A phenylalanine on a helix of single-stranded DNA-binding protein marks this binding site, with a leucine, a lysine and an arginine nearby in the same helical stretch. The binder is a nanobody, and numbering runs sequentially along each chain. All structures and binding effects here are computed predictions, and none should be taken as an experimental result.

Target: MNNVVLIGRLTKDPELRYIPQSETAVANFTLAVDRPLAKEKTADFIRIVAFGKTAELCERFLVKGRLVGVQGRIQTGSFKAQSGETKYTTEVYADRVEFLEWGDKGGSDNEERKTKPSQMIPEGFQALEDDDDIPF

Starting binder: QVQLVESGGGLVQSGDSLRLSCTASGRTFGLILMGWYRQAPGKRRELVADILRNGGTKYADSVKGRFTISRDNTKDTVYLQMNSLKPEDTAVYYCNAFDQRLNEDYWGKGTQVTVSS

Here is the predicted structure of the unmutated complex.
Amino acid sequence: MNNVVLIGRLTKDPELRYIPQSETAVANFTLAVDRPLAKEKTADFIRIVAFGKTAELCERFLVKGRLVGVQGRIQTGSFKAQSGETKYTTEVYADRVEFLEWGDKGGSDNEERKTKPSQMIPEGFQALEDDDDIPF
Amino acid sequence: QVQLVESGGGLVQSGDSLRLSCTASGRTFGLILMGWYRQAPGKRRELVADILRNGGTKYADSVKGRFTISRDNTKDTVYLQMNSLKPEDTAVYYCNAFDQRLNEDYWGKGTQVTVSS
């Protein structure tokens, strides 16, 4: 059984690309996930990969700072660095992405969120401690 | 497993308005996204507007300010209000819906919109 559920905010806009032969969309982004019990304000930075239509939705509807839920699987990998050293990677392959905030792409979604909080939040997602602790 | 039925297309004059609707039936619970694409003769199909179940919307630049997408989740129906229509909007308009859990994309048969000058 390999299942991960995360709620966090994007550190940058998603990067979208297409696999040449299949034309399958691939979206890459990183979530900042706050540690709820840490004495210091810290976050874990977790790489997310989405495929297909879900990837296109991520690029279309997500921007830096957007709150999102991700359900997926941990995928590990490795590669050789230029130094010859083997480097290991850990990513979450998204099976499902929940869009917890909305607004115009690249605009003032923080301002819109402040003026229209909690509108259209899916029932499975509640206000989180990171809403109170997010520095931005 | 999901069927999409469009309605509301037709022939109108430049500057007129039309309202398209599309109703989904079948296993509709998982449809996170509904939207509209269009295809004019000799061109590829292009996105017009999308709407998420939570109400988030996106529009093609060519229709911003003129078209409005909306969604009634209780009726599994998506609407496209098209105002200030131009001859360039002439196309077959296709309803699209996406089930994220099944990774399945559904398409309607399309409805013709023709805008005469």

At the outset, the binder's Ile32, Leu33, Leu52 and Phe98 cover a hydrophobic patch formed by that phenylalanine, target Phe61, with Leu57 and Phe99. Binder Asp50 and Asp105 form salt bridges with target Arg60 and Lys53, respectively.

## Step 1: positions 50, 56, 57 and 101

With p.Asp50Asn/p.Gly56Asp/p.Thr57Ser/p.Arg101Lys, the predicted affinity falls far below that of the starting design. No reliable pose emerges, so explanations must draw on the old contacts. In the binder's CDR2, asparagine keeps the shape of Asp50 but lacks the charge that pairs with target Arg60, while Asp56 brings an acid near target Phe61 and Trp102. Either could be costly.

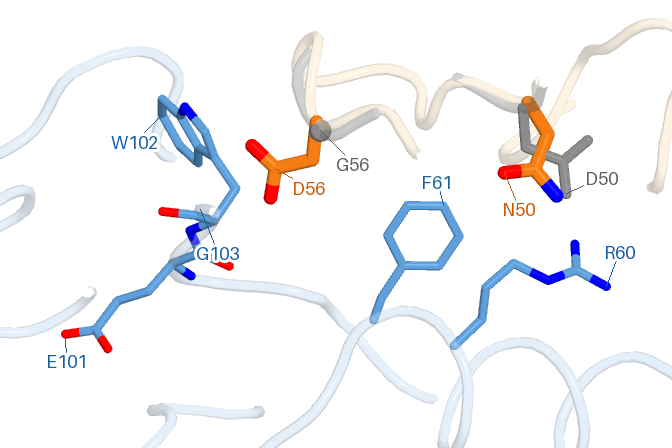
Binder p.Gly56Asp/p.Asp50Asn is overlaid on the earlier pose, with old side chains gray, new ones orange, and target residues, including Arg60, Phe61 and Trp102, blue. The close-ups each come from a single predicted structure, whose polar contacts are dashed; a bond that most other predictions lack is treated as absent in the text.

## Step 2: positions 57 and 105

The pair p.Thr57Ala/p.Asp105Glu probably improves binding, according to the prediction. Binder residue 57 only grazes target Phe61 before and after, and residue 105 in CDR3 keeps its salt bridge to target Lys53. The pose shifts, perhaps helped by glutamate's longer reach, but these contacts do not explain the gain. Both substitutions carry forward.

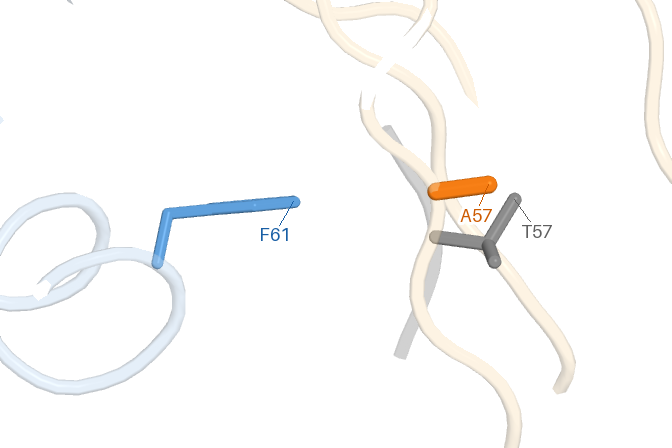
Binder p.Thr57Ala is shown beside target Phe61.

## Step 3: positions 29 and 33

The p.Phe29Arg/p.Leu33Phe change seems to hurt modelled binding badly, leaving no dependable pose. Both positions lie in CDR1, where Phe29 has no lasting target contact and Leu33 rests against target Leu57 and Phe61. A rigid ring may be too bulky for the leucine's space, although an effect of arginine on the loop is also possible. Neither is kept.

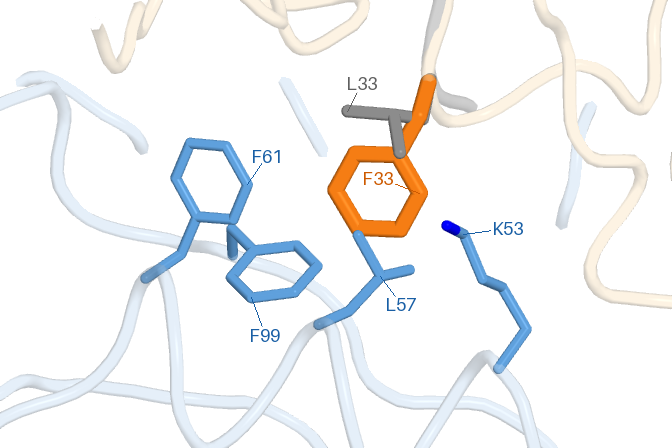
Binder p.Leu33Phe is overlaid on the earlier pose near target Lys53, Leu57, Phe61 and Phe99.

## Step 4: positions 29, 56, 58 and 100

If p.Phe29Ser/p.Gly56Ser/p.Lys58Arg/p.Gln100Tyr is engineered into the binder, the target is expected to find it a far looser partner. In the best design so far, Gln100 of CDR3 lies against target Arg96 and hydrogen bonds to the backbone of Val97, a bond tyrosine may be unable to reproduce. Binder Arg58 might also crowd target Arg60. The variant cannot be placed with confidence and is dropped.

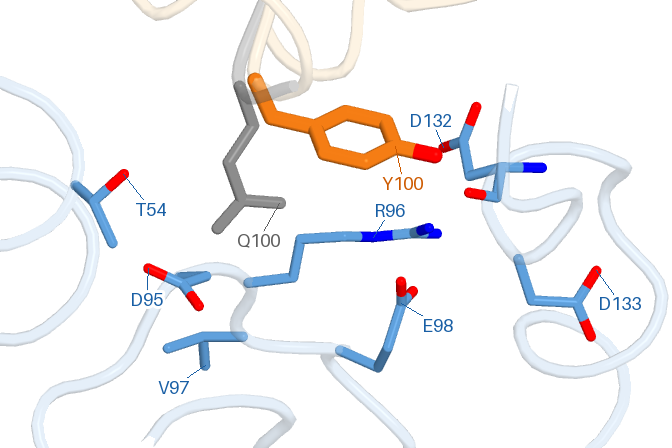
Binder p.Gln100Tyr is overlaid on the earlier pose near target Asp95, Arg96 and Val97.

## Step 5: positions 29 and 50

With p.Phe29Tyr/p.Asp50Gln, computed affinity drops steeply, and the pose is uncertain. Binder Asp50 touches target Phe61 as well as pairing with Arg60. Glutamine is longer and neutral, so it may spoil both fit and attraction. That seems a likelier cause than a hydroxyl added to binder Phe29, which has no steady partner. The pair is discarded.

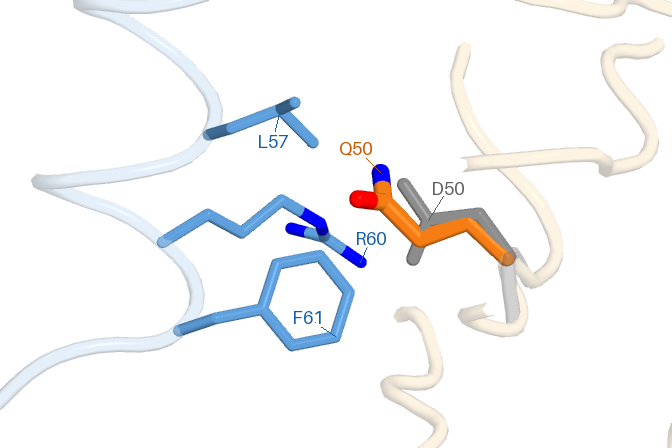
Binder p.Asp50Gln is overlaid on the earlier pose near target Leu57, Arg60 and Phe61.

## Step 6: positions 52 and 57

The pair p.Leu52Phe/p.Ala57Leu is predicted to impair binding severely. Binder Leu52 in CDR2 contacts target Phe61 and Phe99, and phenylalanine reaches Leu57 and Trp102 as well. The binder's own new Leu57 only brushes target Phe61.

However, the pose shifts, separating binder Ile32 from target Phe99 and binder Leu33 from target Phe61. The larger ring may win its contacts at its neighbors' expense, which is why a substitution must be judged across the whole interface. The step 2 design stands.

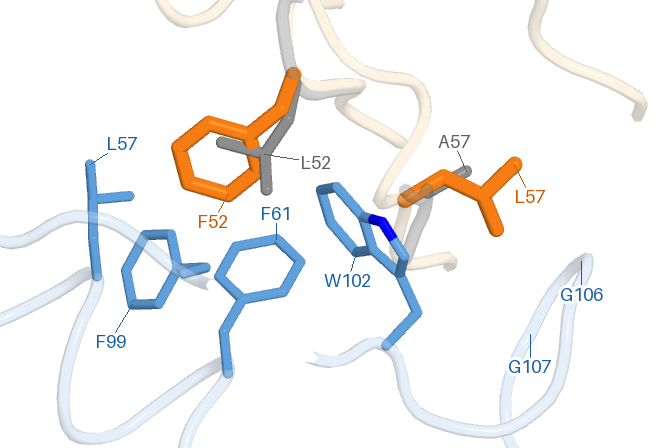
Binder p.Leu52Phe/p.Ala57Leu is shown near target Leu57, Phe61, Phe99 and Trp102, with the old binder overlaid on the new pose.

## Step 7: positions 53 and 98

The p.Arg53Asn/p.Phe98Asn change seems to do great harm to predicted binding, and no clear pose results. Binder Arg53 has no stable contact, but Phe98 in CDR3 lies against target Lys53 and Leu57. An aromatic face suits leucine and the hydrocarbon stem of lysine, and a small polar amide probably cannot cover them. Both substitutions are rejected.

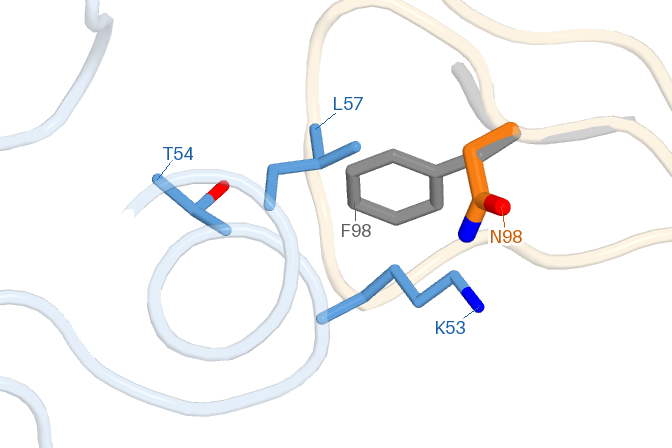
Binder p.Phe98Asn is overlaid on the earlier pose near target Lys53, Thr54 and Leu57.

## Step 8: positions 56 and 98

Given p.Gly56Asn/p.Phe98Tyr, the binder is modelled as a much looser partner, with no trustworthy pose. Tyrosine preserves the ring at binder position 98, but burying its hydroxyl near target Leu57 could be expensive without a hydrogen bond partner. Alternatively, the polar Asn56 may suit target Phe61 and Trp102 poorly. Neither goes forward.

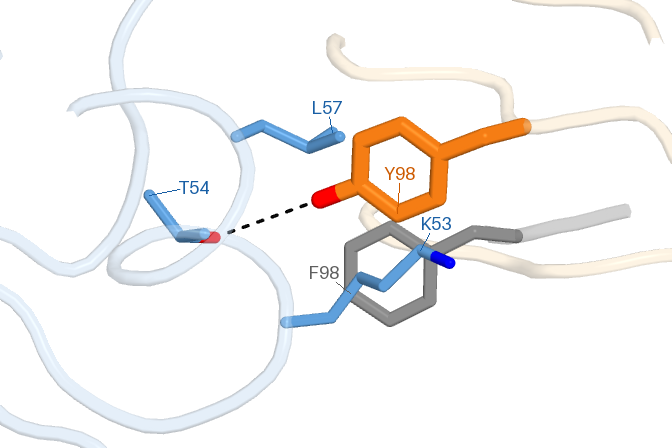
Binder p.Phe98Tyr is shown with target Lys53, Thr54 and Leu57.

## Step 9: positions 50 and 100

With p.Asp50Ala/p.Gln100Thr, expected affinity falls sharply. Alanine cannot form the salt bridge to target Arg60, and threonine is probably too short to reach the backbone of target Val97. With no convincing pose, the share of each is unknown, and the variant is set aside.

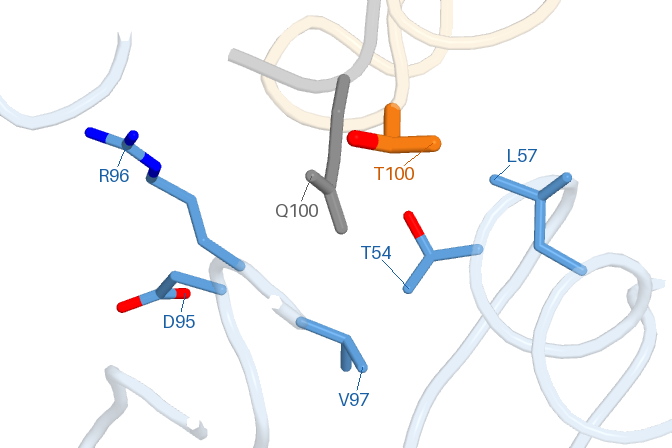
Binder p.Gln100Thr is overlaid on the earlier pose near target Asp95, Arg96 and Val97.

## Step 10: positions 52 and 54

The pair p.Leu52Trp/p.Asn54Ala probably impairs binding greatly, in a prediction that settles on no pose. Tryptophan may overfill the space that binder Leu52 occupies against target Phe61 and Phe99. Alanine also removes the amide of binder Asn54, a residue that hydrogen bonds to the backbone of target Phe99. Both are dropped.

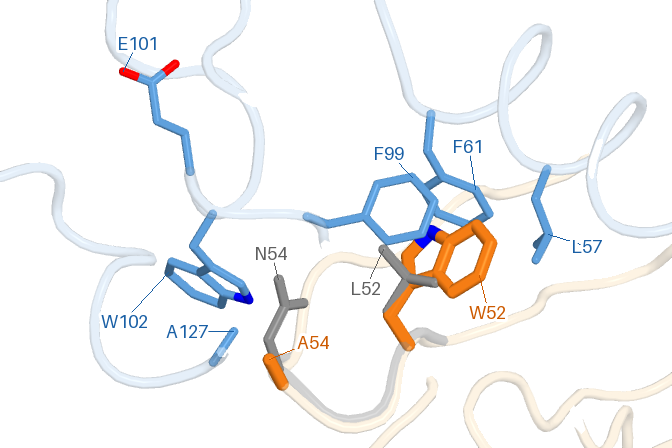
Binder p.Leu52Trp/p.Asn54Ala is overlaid on the earlier pose near target Phe61, Phe99 and Trp102.

## Step 11: positions 50, 52, 59 and 98

The p.Asp50Asn/p.Leu52Ile/p.Tyr59Asp/p.Phe98Tyr change seems to hurt computed binding heavily. Most of these substitutions look conservative, yet together they alter charge, branching and polarity at the heart of the interface. The new acid at binder position 59, where tyrosine only skims target Arg60, does not rescue the combination. The pose is unresolved, and nothing is retained.

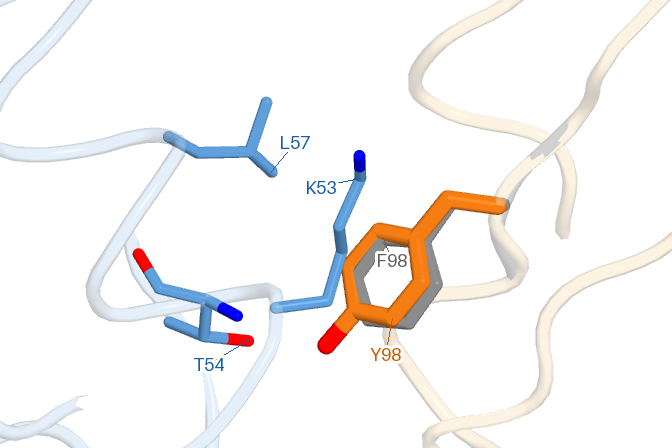
Binder p.Phe98Tyr is overlaid on the earlier pose beside target Lys53, Thr54 and Leu57.

## Step 12: positions 50, 52, 55 and 96

If the binder carries p.Asp50Asn/p.Leu52Trp/p.Gly55Ser/p.Asn96Tyr, the target is predicted to find it a far weaker partner. In the best design so far, Gly55 hardly meets target Trp102 and Asn96 has no persistent contact. Suspicion therefore falls on the lost charge at 50 and added bulk at 52, though no firm pose supports this. The variant is discarded.

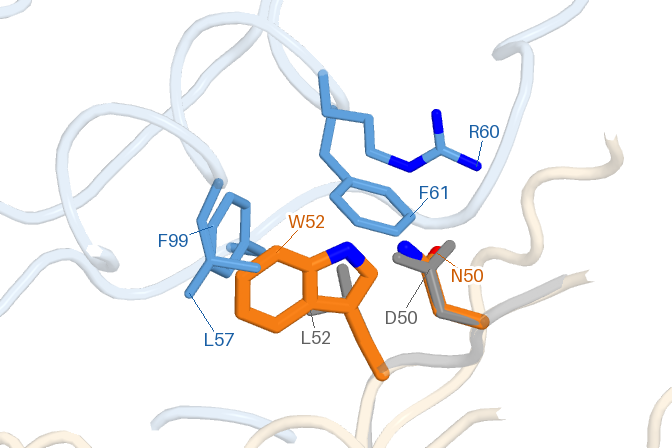
Binder p.Leu52Trp/p.Asp50Asn is overlaid on the earlier pose near target Leu57, Arg60, Phe61 and Phe99.

## Step 13: positions 58 and 105

With p.Lys58Glu/p.Glu105Phe, modelled affinity plunges, and the binder has no secure placement. Binder Lys58 lies against target Arg60 and Phe61, so an acid there looks attractive. But phenylalanine at 105 gives up the salt bridge to target Lys53, which could outweigh any benefit. The step 2 design remains the best design so far.

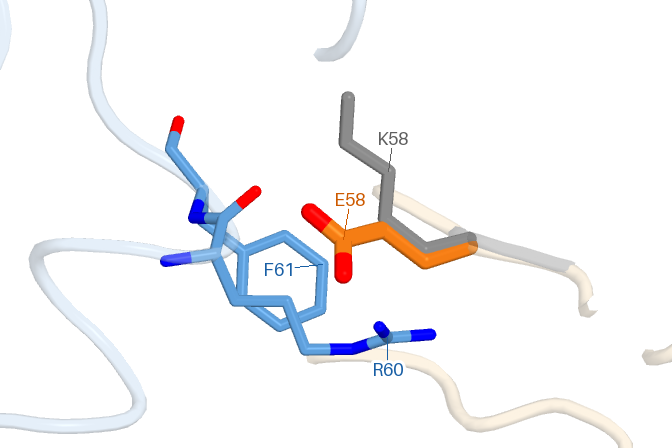
Binder p.Lys58Glu is overlaid on the earlier pose near target Arg60 and Phe61.

## Step 14: positions 29 and 55

The pair p.Phe29Asp/p.Gly55Asn is expected to impair binding strongly, and it yields no reliable pose. Contacts do not explain this, since neither original residue does more than graze the target. Every variant replacing binder Phe29 fares badly, so it may support the shape of CDR1, though it is never changed alone. The pair is not kept.

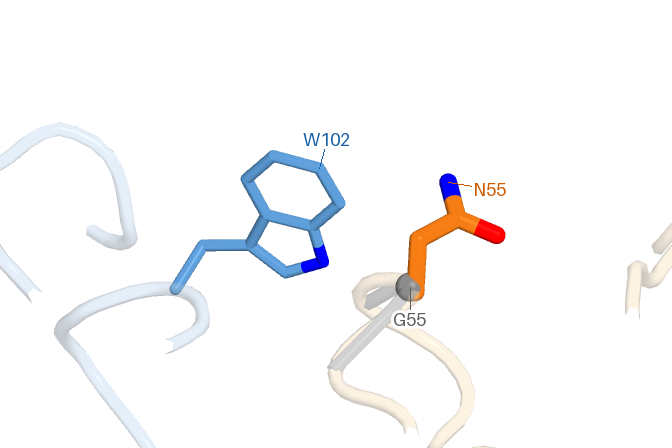
Binder p.Gly55Asn is overlaid on the earlier pose near target Trp102.

## Step 15: positions 33, 55, 58 and 101

The p.Leu33Ala/p.Gly55Ser/p.Lys58Ala/p.Arg101Gly change seems to help predicted binding. Binder Ala58 still contacts target Arg60 and Phe61, now without a positive charge, and Gly101 removes a like charge close to target Arg96, along with most of that contact. Reduced repulsion is thus a plausible contributor.

Binder Ala33 keeps target Leu57 but lets go of Phe61, while Ser55 settles against target Trp102. As the pose shifts, binder Asn96 regains a starting hydrogen bond to target Lys53, and Asn54 loses its bond to the target backbone. All four substitutions carry forward, and none can be credited separately.

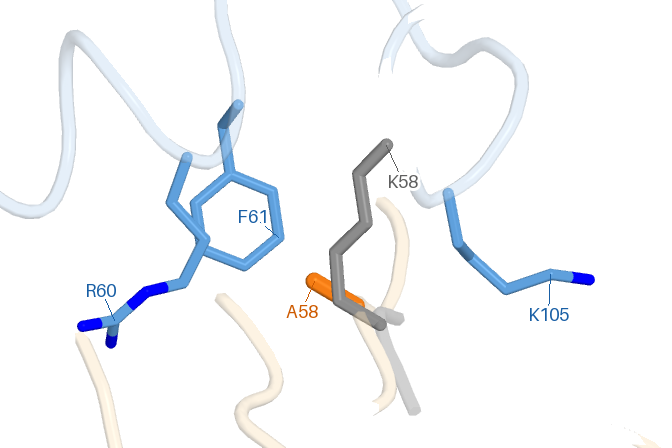
Binder p.Lys58Ala is shown with target Arg60, Phe61 and Lys105.

## Step 16: positions 32 and 54

If p.Ile32Met/p.Asn54Tyr is added, the target is expected to find the binder an essentially unchanged partner. Methionine in CDR1 keeps the contact with target Phe99 and extends to Leu57, while tyrosine, like the asparagine before it, only brushes target Trp102. The extra contact brings no clear net gain, so the step 15 design stays.

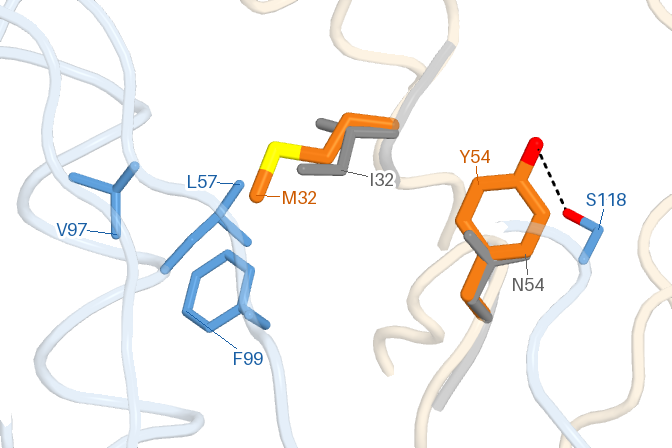
Binder p.Ile32Met/p.Asn54Tyr is shown near target Leu57, Val97 and Phe99, with the old binder overlaid on the new pose.

## Step 17: positions 53 and 56

With p.Arg53Asp/p.Gly56Met, the predicted affinity rises. Binder Gly56 scarcely reaches target Phe61 and Trp102, whereas methionine lies against both. A flexible nonpolar chain plausibly suits these rings better than the aspartate, serine and asparagine tried earlier. Binder Asn54 recovers its hydrogen bond to the backbone of target Phe99, while Ser55 loses its packing against target Trp102.

Binder residue 53 has no steady contact in either form, but its charge reversal could help near a site rich in basic residues. Both substitutions are kept.

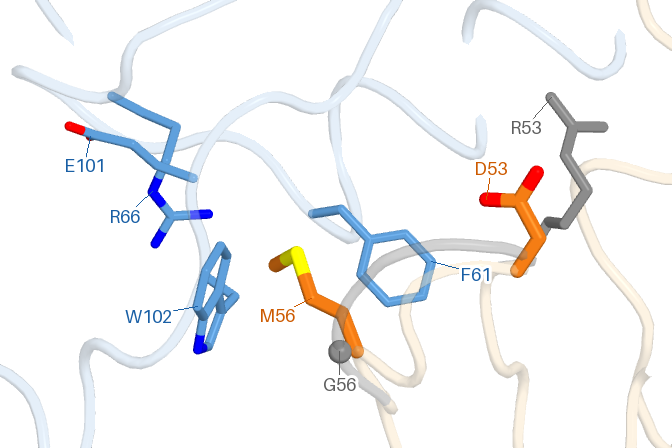
Binder p.Gly56Met/p.Arg53Asp is shown with target Phe61, Arg66, Glu101 and Trp102.

## What the target wants

The best design overall combines steps 2, 15 and 17. It is predicted to bind far better than the start, with moderate confidence in the modelled interface.

Final binder: QVQLVESGGGLVQSGDSLRLSCTASGRTFGLIAMGWYRQAPGKRRELVADILDNSMAAYADSVKGRFTISRDNTKDTVYLQMNSLKPEDTAVYYCNAFDQGLNEEYWGKGTQVTVSS

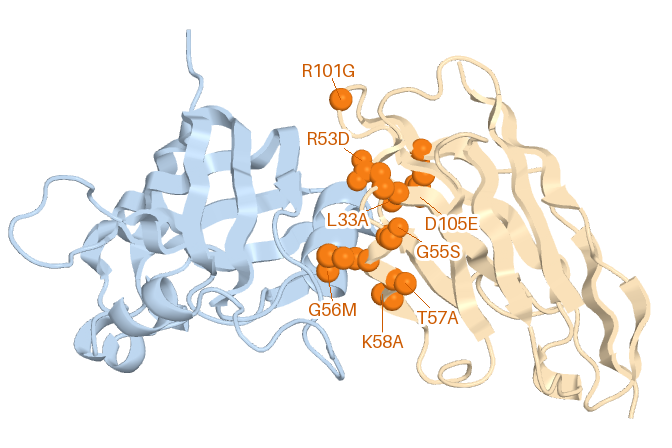
The final complex shows the target in pale blue and the binder in pale orange, with side chains that differ from the start as orange spheres.

The predictions favor nonpolar cover for target Leu57, Phe61, Phe99 and Trp102. The binder supplies it with isoleucine at 32, a small alanine at 33, leucine at 52, a flexible methionine at 56 and phenylalanine at 98.

Around that patch, they favor acids at binder positions 50 and 105. In the final model, Asp50 pairs with target Lys53 and Arg60, and Glu105 with Lys53. Binder Asn96 and framework Tyr37 hydrogen bond to the same lysine, while framework Leu47 rests against the arginine. The amide residues Asn54 and Gln100 bond to the target backbone at Phe99 and Val97, and small neutral residues appear to suit binder positions 58 and 101, which face target arginines.

Because the substitutions come in groups, each preference remains an inference. On that basis, the predictions argue against neutralizing binder positions 50 or 105, placing aromatic bulk at 33 or 52, adding polarity at 56 or 98, and replacing Phe29 or Gln100.